Biochemist: The target is a DUF4314 domain-containing protein: MRTPTRKERERIEQAYPIGSVVELVEMNDPHAPRVGTKGRVLGIDDIGSLLVAWENGSHLHVLWNIDRVKIVEK

The starting minibinder is: GKKFKSKKRLKKEEKALTIMAKFLRRNPPEYNKLRKLRKKIIDEGDKDAKKERKKLTEKMFEEFWKKNKKKIKLSKKESKENFIDFVKGI

This is the structural model for those sequences.
């Protein structure tokens, strides 16, 4: 993984605004929620990770350019 | 000079950064603490927060290295430098 540019970080913020609901598509991690789990975006850090409150109680972050989510509600 | 890195070296560093990110993601209390410290350092110039970040980062690096050194194709010294720089971006 590499750190996103400022423009890439801005695009992530626009695509996944705080309060939006995402659905997990892909996360290769033994602690990942199940694919299809929904979560609310709490924020984004400077390395492009989405901070998410998943409905299963997890707060695992979505790593930029590694994990995949899709917007289900803005 | 030291300015240019080979594509093989860059791939080793990118893989190491991925392992670092996955490690930090699994430790949410420490991740949130690092984010709070970073905010204090940037917004307030807090020297105590800077010292605390360094201390926490070095402790976290030793745990990271113990668990992941077999997967890392960089030296411990290089990995520590990369880890410290990575944490500053959180």
């Amino acid at each position: 993984m590499r750190t996103p540019t400022r423009k890439e970080r801005e695009r992530i913020e626009q695509a996944y605004p705080i309060g939006s609901v995402v659905e997990l598509v892909e996360m290769n991690d033994p602690h990942a929620p199940r694919v299809g789990t929904k979560g609310r975006v709490l924020g984004i850090d400077d390395i492009g990770s989405l901070l998410v409150a998943w409905e299963n109680g997890s707060h695992l972050h979505v790593l930029w350019n590694i994990d995949r989510v899709k917007i289900v509600e803005k | 000079g030291k300015k240019f890195k080979s594509k093989k070296r860059l791939k080793k560093e990118e893989k190491a950064l991925t392992i670092m990110a996955k490690f930090l993601r699994r430790n949410p209390p420490e991740y949130n603490k690092l984010r709070k410290l970073r905010k204090k350092i940037i917004d307030e110039g807090d020297k105590d927060a800077k010292k605390e970040r360094k201390k926490l980062t070095e402790k976290m690096f030793e745990e990271f290295w113990k668990k992941n050194k077999k997967k890392i194709k960089l030296s411990k010294k290089e990995s520590k430098e990369n880890f410290i720089d990575f944490v500053k971006g959180i």

Where do they meet?

Structural biologist: Binder helix 1 lies along the target's Met1, Leu63 and a loop carrying Asp29. Helix 2 meets target Asp45, Asp46, Leu51 and His61, and helix 4 reaches target Ile47. All structures and binding effects here are a model's predictions, not measurements.

Biochemist: Tell me whether L17A/R35M affects binding.

Structural biologist: It doesn't appear to in the prediction. Ala17 in helix 1 grazes target Met1, as leucine does. Met35 in helix 2 rests on target Leu51 like the arginine, suggesting this contact needs hydrocarbon more than charge. The starting design remains the current lead.

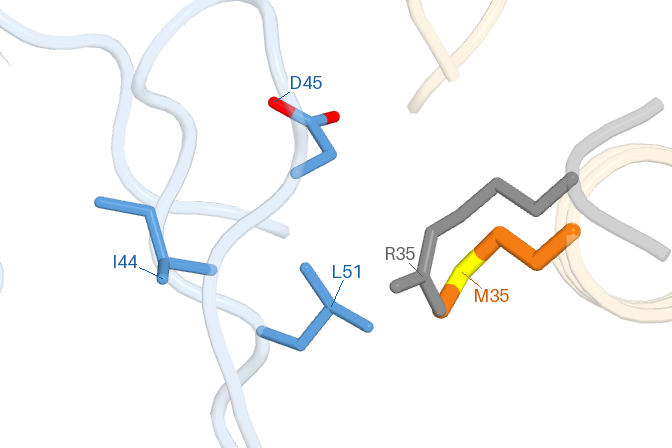
R35M beside target Ile44, Asp45 and Leu51, with the old side chain gray, the new orange and target residues blue. Throughout, dashed lines are the polar contacts of just the one model drawn; a bond that most other predictions lack is treated as absent in the text.

Biochemist: Does A21V/R38I reduce the binder's hold?

Structural biologist: Yes, the predicted hold is reduced, and the binder's placement becomes uncertain. Branched valine may crowd Ala21's spot against target Met1 and Leu63, while isoleucine cannot reproduce Arg38's salt bridge to target Asp46.

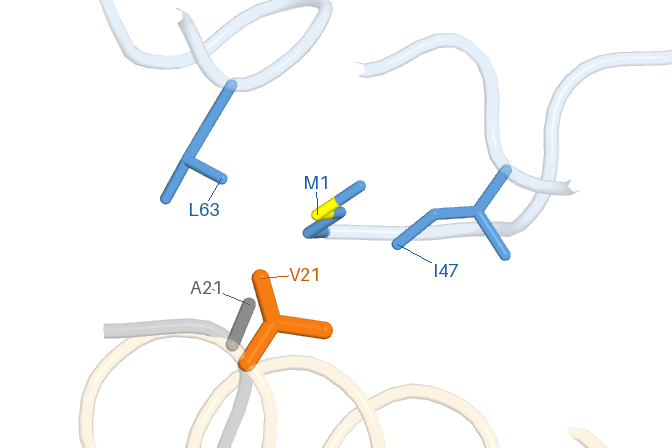
A21V with target Met1, Ile47 and Leu63.

Biochemist: Is binding worse or better with L17M/G89H?

Structural biologist: Better, as modelled, making this the current lead. Flexible Met17 lies against target Met1, Arg2 and Thr3, where leucine only brushes Met1. In helix 4, Gly89 hardly meets the target, but His89 leans on its Ile47 and forms a backbone hydrogen bond with its Asp46. Either replacement could be responsible.

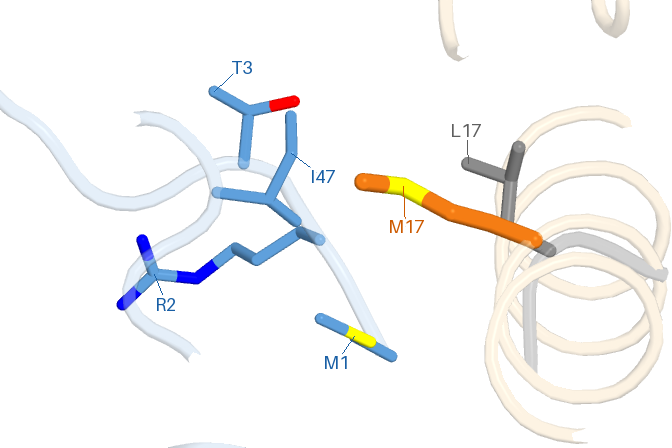
L17M with target Met1, Arg2, Thr3 and Ile47.

Biochemist: Does A21G/F86L affect binding?

Structural biologist: It seems to: predicted binding weakens sharply, with no reliable docking. Glycine removes Ala21's methyl from target Met1 and Leu63 and may loosen the helix. Leucine may also fit target Ile47 less well than Phe86.

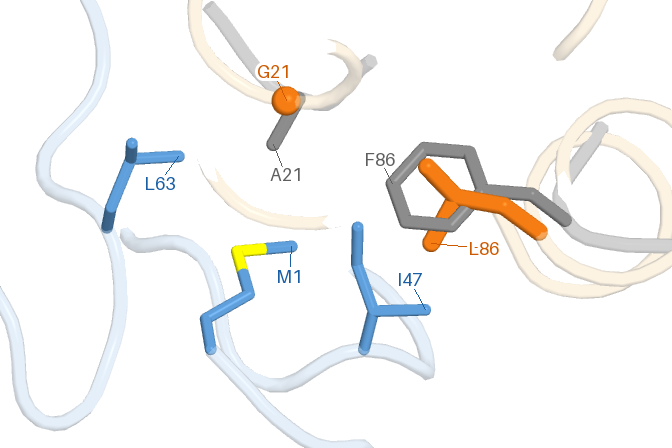
A21G/F86L with target Met1, Ile47 and Leu63.

Biochemist: Does M17L/H89L loosen the hold?

Structural biologist: No, the computed hold is about the same, so the current lead stays. Leu17 withdraws from target Arg2 and Thr3. Leu89 keeps the contact with target Ile47 but lacks the backbone bond to Asp46. The contacts don't explain why these losses cost so little.

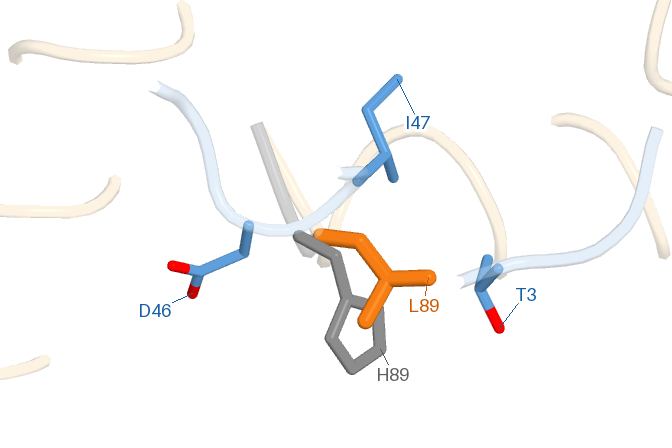
H89L with target Thr3, Asp46 and Ile47.

Biochemist: Worse or better with T18H/R35K?

Structural biologist: Much worse in the prediction, and the arrangement is doubtful. Thr18 in helix 1 hydrogen-bonds to the backbone of target Met1, a geometry bulkier histidine may not match. Lysine might also cover target Leu51 less well than Arg35.

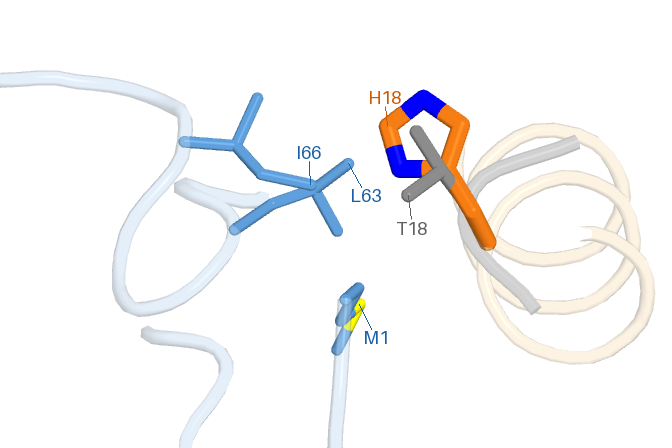
T18H with target Met1, Leu63 and Ile66.

Biochemist: Tell me whether M17L/E44D changes binding.

Structural biologist: It seems to: modelled binding weakens. Leu17 again only skims target Met1, and binder His89 leaves target Ile47. Position 44 in helix 2 makes no lasting target contact with either acid, though aspartate generally suits helices less well.

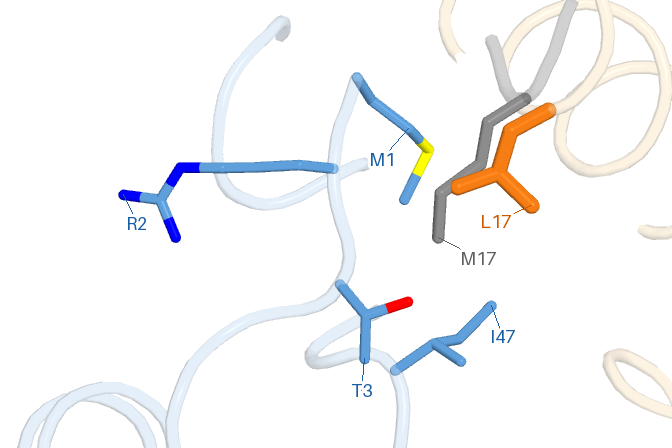
M17L with target Met1, Arg2, Thr3 and Ile47.

Biochemist: Is the hold reduced by E14A/R38A?

Structural biologist: Yes, greatly, by prediction, and the binder finds no dependable position. Glu14 in helix 1 lies against target Met1 and Arg2. Alanine could keep its backbone bond to Met1, but offers little side-chain contact. Ala38 also forfeits the salt bridge to target Asp46.

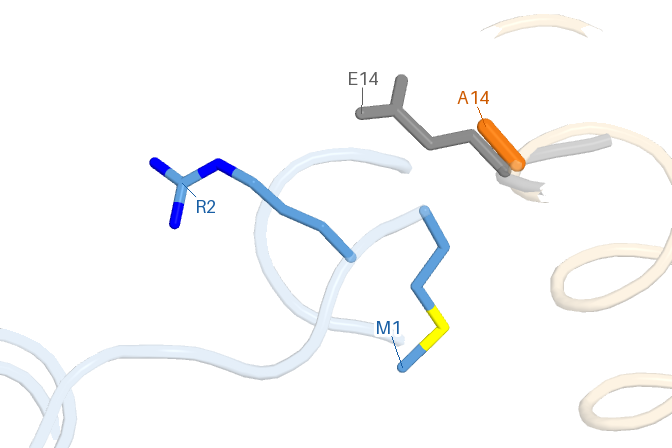
E14A, overlaid on the earlier design's pose, with target Met1 and Arg2.

Biochemist: Is binding worse or better with R26I/Y31G?

Structural biologist: Predicted to be worse, with the docking unresolved. Arg26 in helix 1 pairs with target Asp29 and touches target His31. Binder Tyr31 in helix 2 hydrogen-bonds to target Asp45 and rests against target His61. Neither replacement can supply those polar interactions.

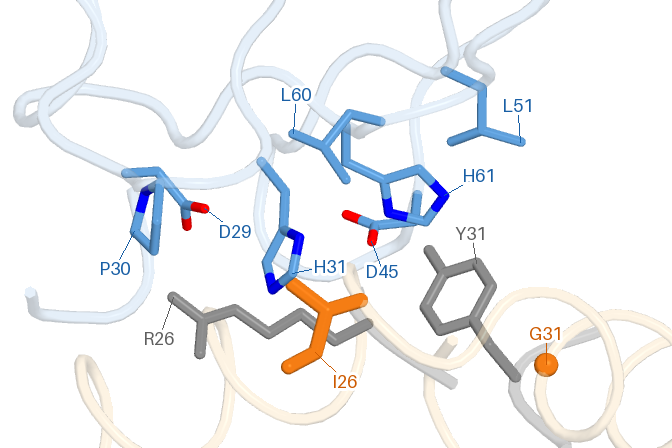
R26I/Y31G with target Asp29, His31, Asp45 and His61.

Biochemist: Does K22Y/Y31A make a difference?

Structural biologist: It seems to: computed binding weakens, and the placement is unreliable. Lys22 in helix 1 hydrogen-bonds to the backbone of target Asn28 and contacts Leu63, which a rigid ring may not manage. Losing Tyr31's ring and hydroxyl could equally explain it.

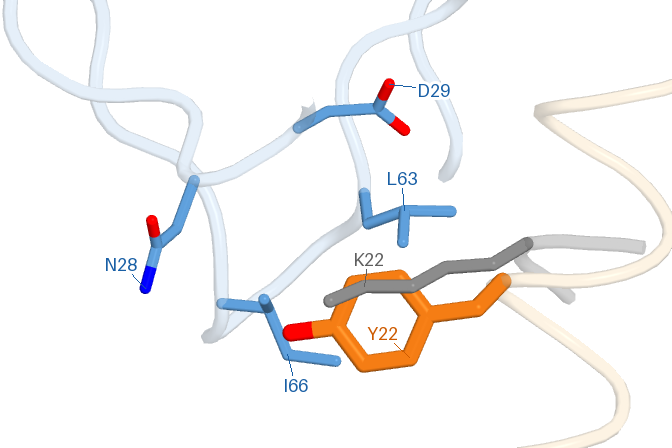
K22Y with target Asn28, Asp29, Leu63 and Ile66.

Biochemist: Does F86M/H89L reduce the hold?

Structural biologist: No, the predicted hold becomes far firmer, and this mutant is now the current lead. Met86 keeps phenylalanine's contact with target Ile47. Leu89 retains the backbone bond to target Asp46 and nestles against both Asp46 and Ile47, while binder Ile90 gains target Asp45. Met17 loosens its contacts, though. Since H89L brings no net gain alongside M17L, flexible Met86 may help this end settle, but neither replacement is tested alone.

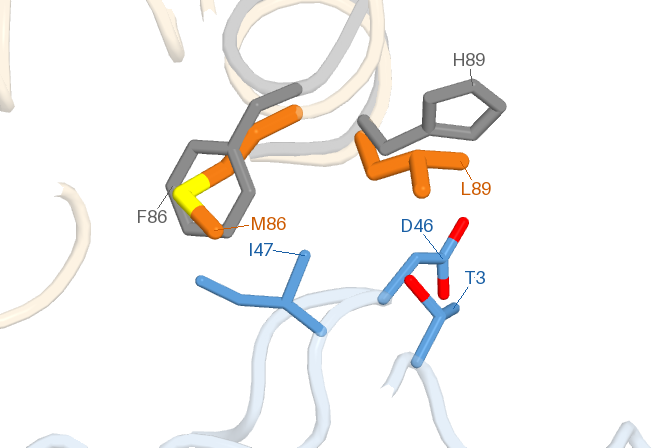
F86M/H89L with target Thr3, Asp46 and Ile47.

Biochemist: Worse or better with R25S/L89Y?

Structural biologist: Far worse, as computed, with no trustworthy arrangement. Arg25 in helix 1 forms salt bridges with target Asp29 and Asp67, hydrogen-bonds to the His61 backbone, and lies among Met27, Leu60 and Leu63. Serine lacks both the reach and the charge. Tyrosine may also be too large for Leu89's place.

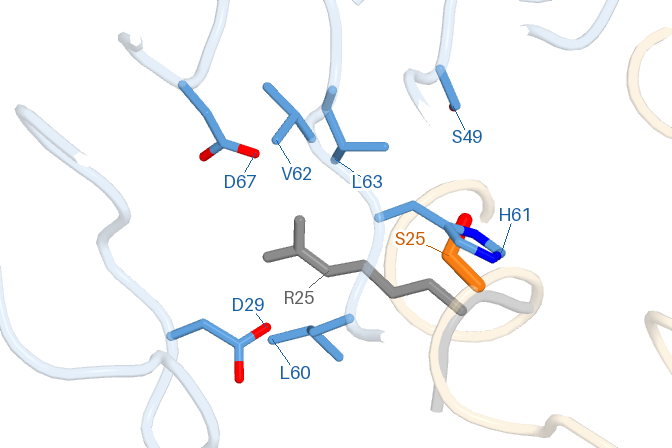
R25S, overlaid on the earlier design's pose, with target Asp29, Leu60, His61, Leu63 and Asp67.

Biochemist: Tell me whether M17L/L89E affects binding.

Structural biologist: It seems to: predicted binding drops steeply. Glu89 trades leucine's nonpolar contacts for a negative charge near target Asp46, which probably repels it. Position 17 makes little contact either way, but binder Glu14 stops resting against target Met1 and Arg2.

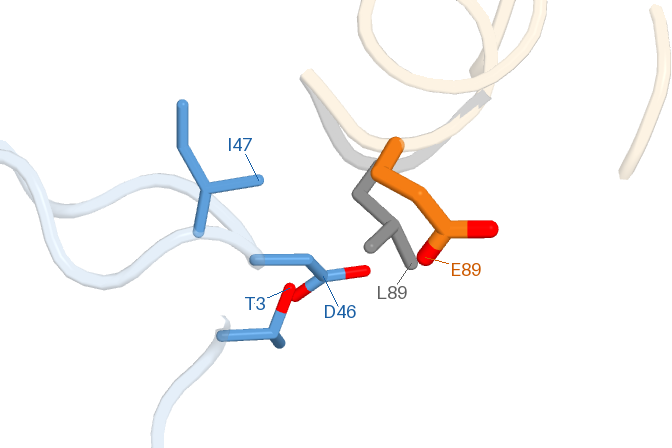
L89E with target Thr3, Asp46 and Ile47.

Biochemist: Does M17L/R25K weaken the hold?

Structural biologist: Yes, the modelled hold is greatly reduced, and the docking is uncertain. Lysine keeps the charge but lacks arginine's broad guanidinium group, so it probably cannot engage target Asp29, Asp67 and His61 together. M17L may share the blame.

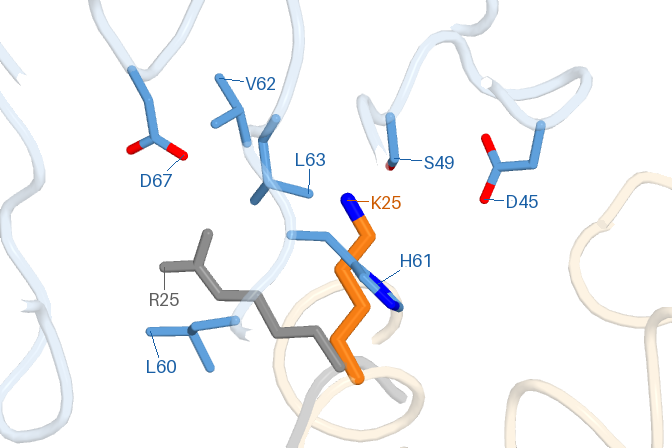
R25K, overlaid on the earlier design's pose, with target Leu60, His61, Leu63 and Asp67.

Biochemist: Is binding worse or better with K22R/P28L?

Structural biologist: Better in the prediction, so this becomes the current lead. Arg22 gives up lysine's bond to target Asn28 and only brushes that area. In helix 2, Pro28 has no consistent target contact, whereas Leu28 reaches target His59. That added contact plausibly explains the gain, though it isn't isolated.

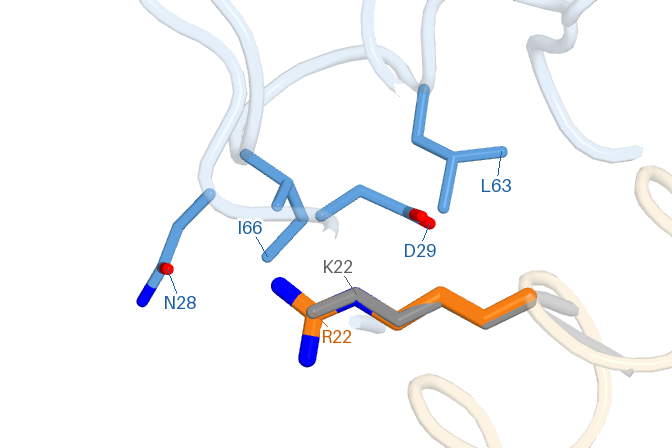
K22R with target Asn28, Asp29, Leu63 and Ile66.

Biochemist: Does M17L/M86F alter binding?

Structural biologist: It seems to: computed binding weakens greatly. Leu17 loses methionine's contact with target Arg2. Phe86 still meets target Ile47, but binder Arg35 and Ile90 leave target Leu51 and Asp45, respectively. The stiffer ring may shift how the binder sits.

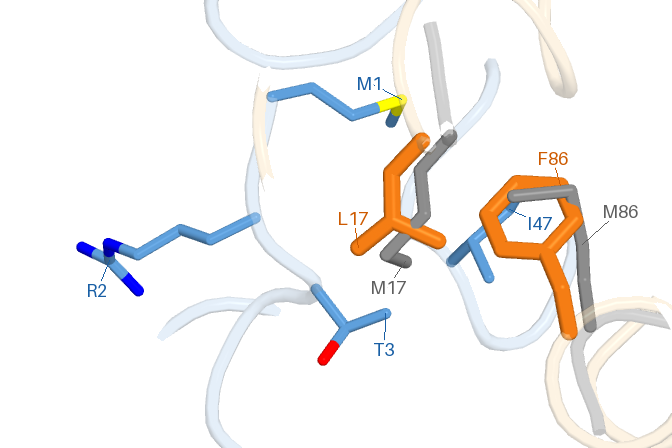
M17L/M86F with target Met1, Arg2, Thr3 and Ile47.

Biochemist: Does Y31S/I90T reduce the hold?

Structural biologist: Yes, the predicted hold falls sharply. Ser31 has a hydroxyl but seems too short for tyrosine's contacts with target Asp45, Leu51 and His61. At the binder's tail, Thr90 keeps isoleucine's contact with target Ile47 but loses Asp45. Binder Arg35 also leaves target Leu51.

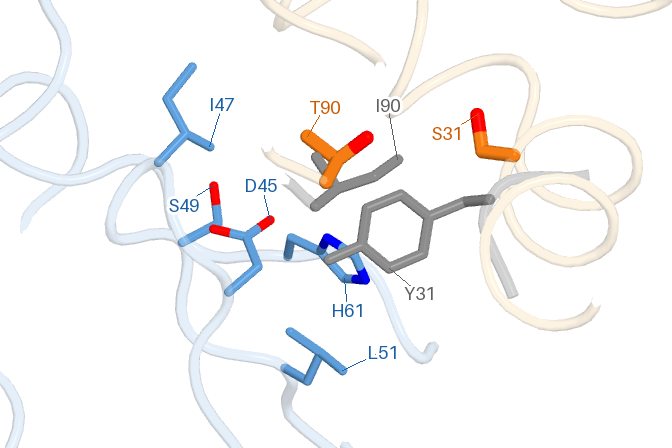
Y31S/I90T with target Asp45, Ile47, Leu51 and His61.

Biochemist: Which design is best overall?

Structural biologist: The current lead, carrying L17M/K22R/P28L/F86M/G89L. Its interface is confidently modelled, and its predicted binding is far better than the starting design's.

Its sequence is: GKKFKSKKRLKKEEKAMTIMARFLRRNLPEYNKLRKLRKKIIDEGDKDAKKERKKLTEKMFEEFWKKNKKKIKLSKKESKENFIDMVKLI

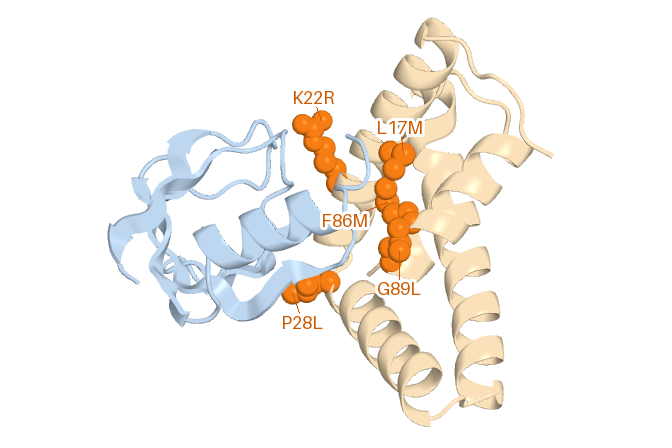
The final complex, with the target pale blue, the binder pale orange and side chains differing from the start as orange spheres.

Biochemist: What does this target want from a binder?

Structural biologist: With the caution that every mutant pairs two replacements, the predictions favor arginines facing the target's acids: Arg25 for Asp29 and Asp67, Arg26 for Asp29, and Arg38 for Asp46. Along the target's N-terminus they favor Glu14, flexible Met17, hydrogen-bonding Thr18 and small Ala21.

In helix 2, they favor Tyr31 spanning target Asp45 and His61, Leu28 against target His59, and arginine or methionine at 35 over target Leu51. Around target Ile47, they favor nonpolar Met86, Leu89 and Ile90.

They argue against shortening Arg25 or Tyr31, enlarging or shrinking Ala21, and placing a negative charge beside target Asp46.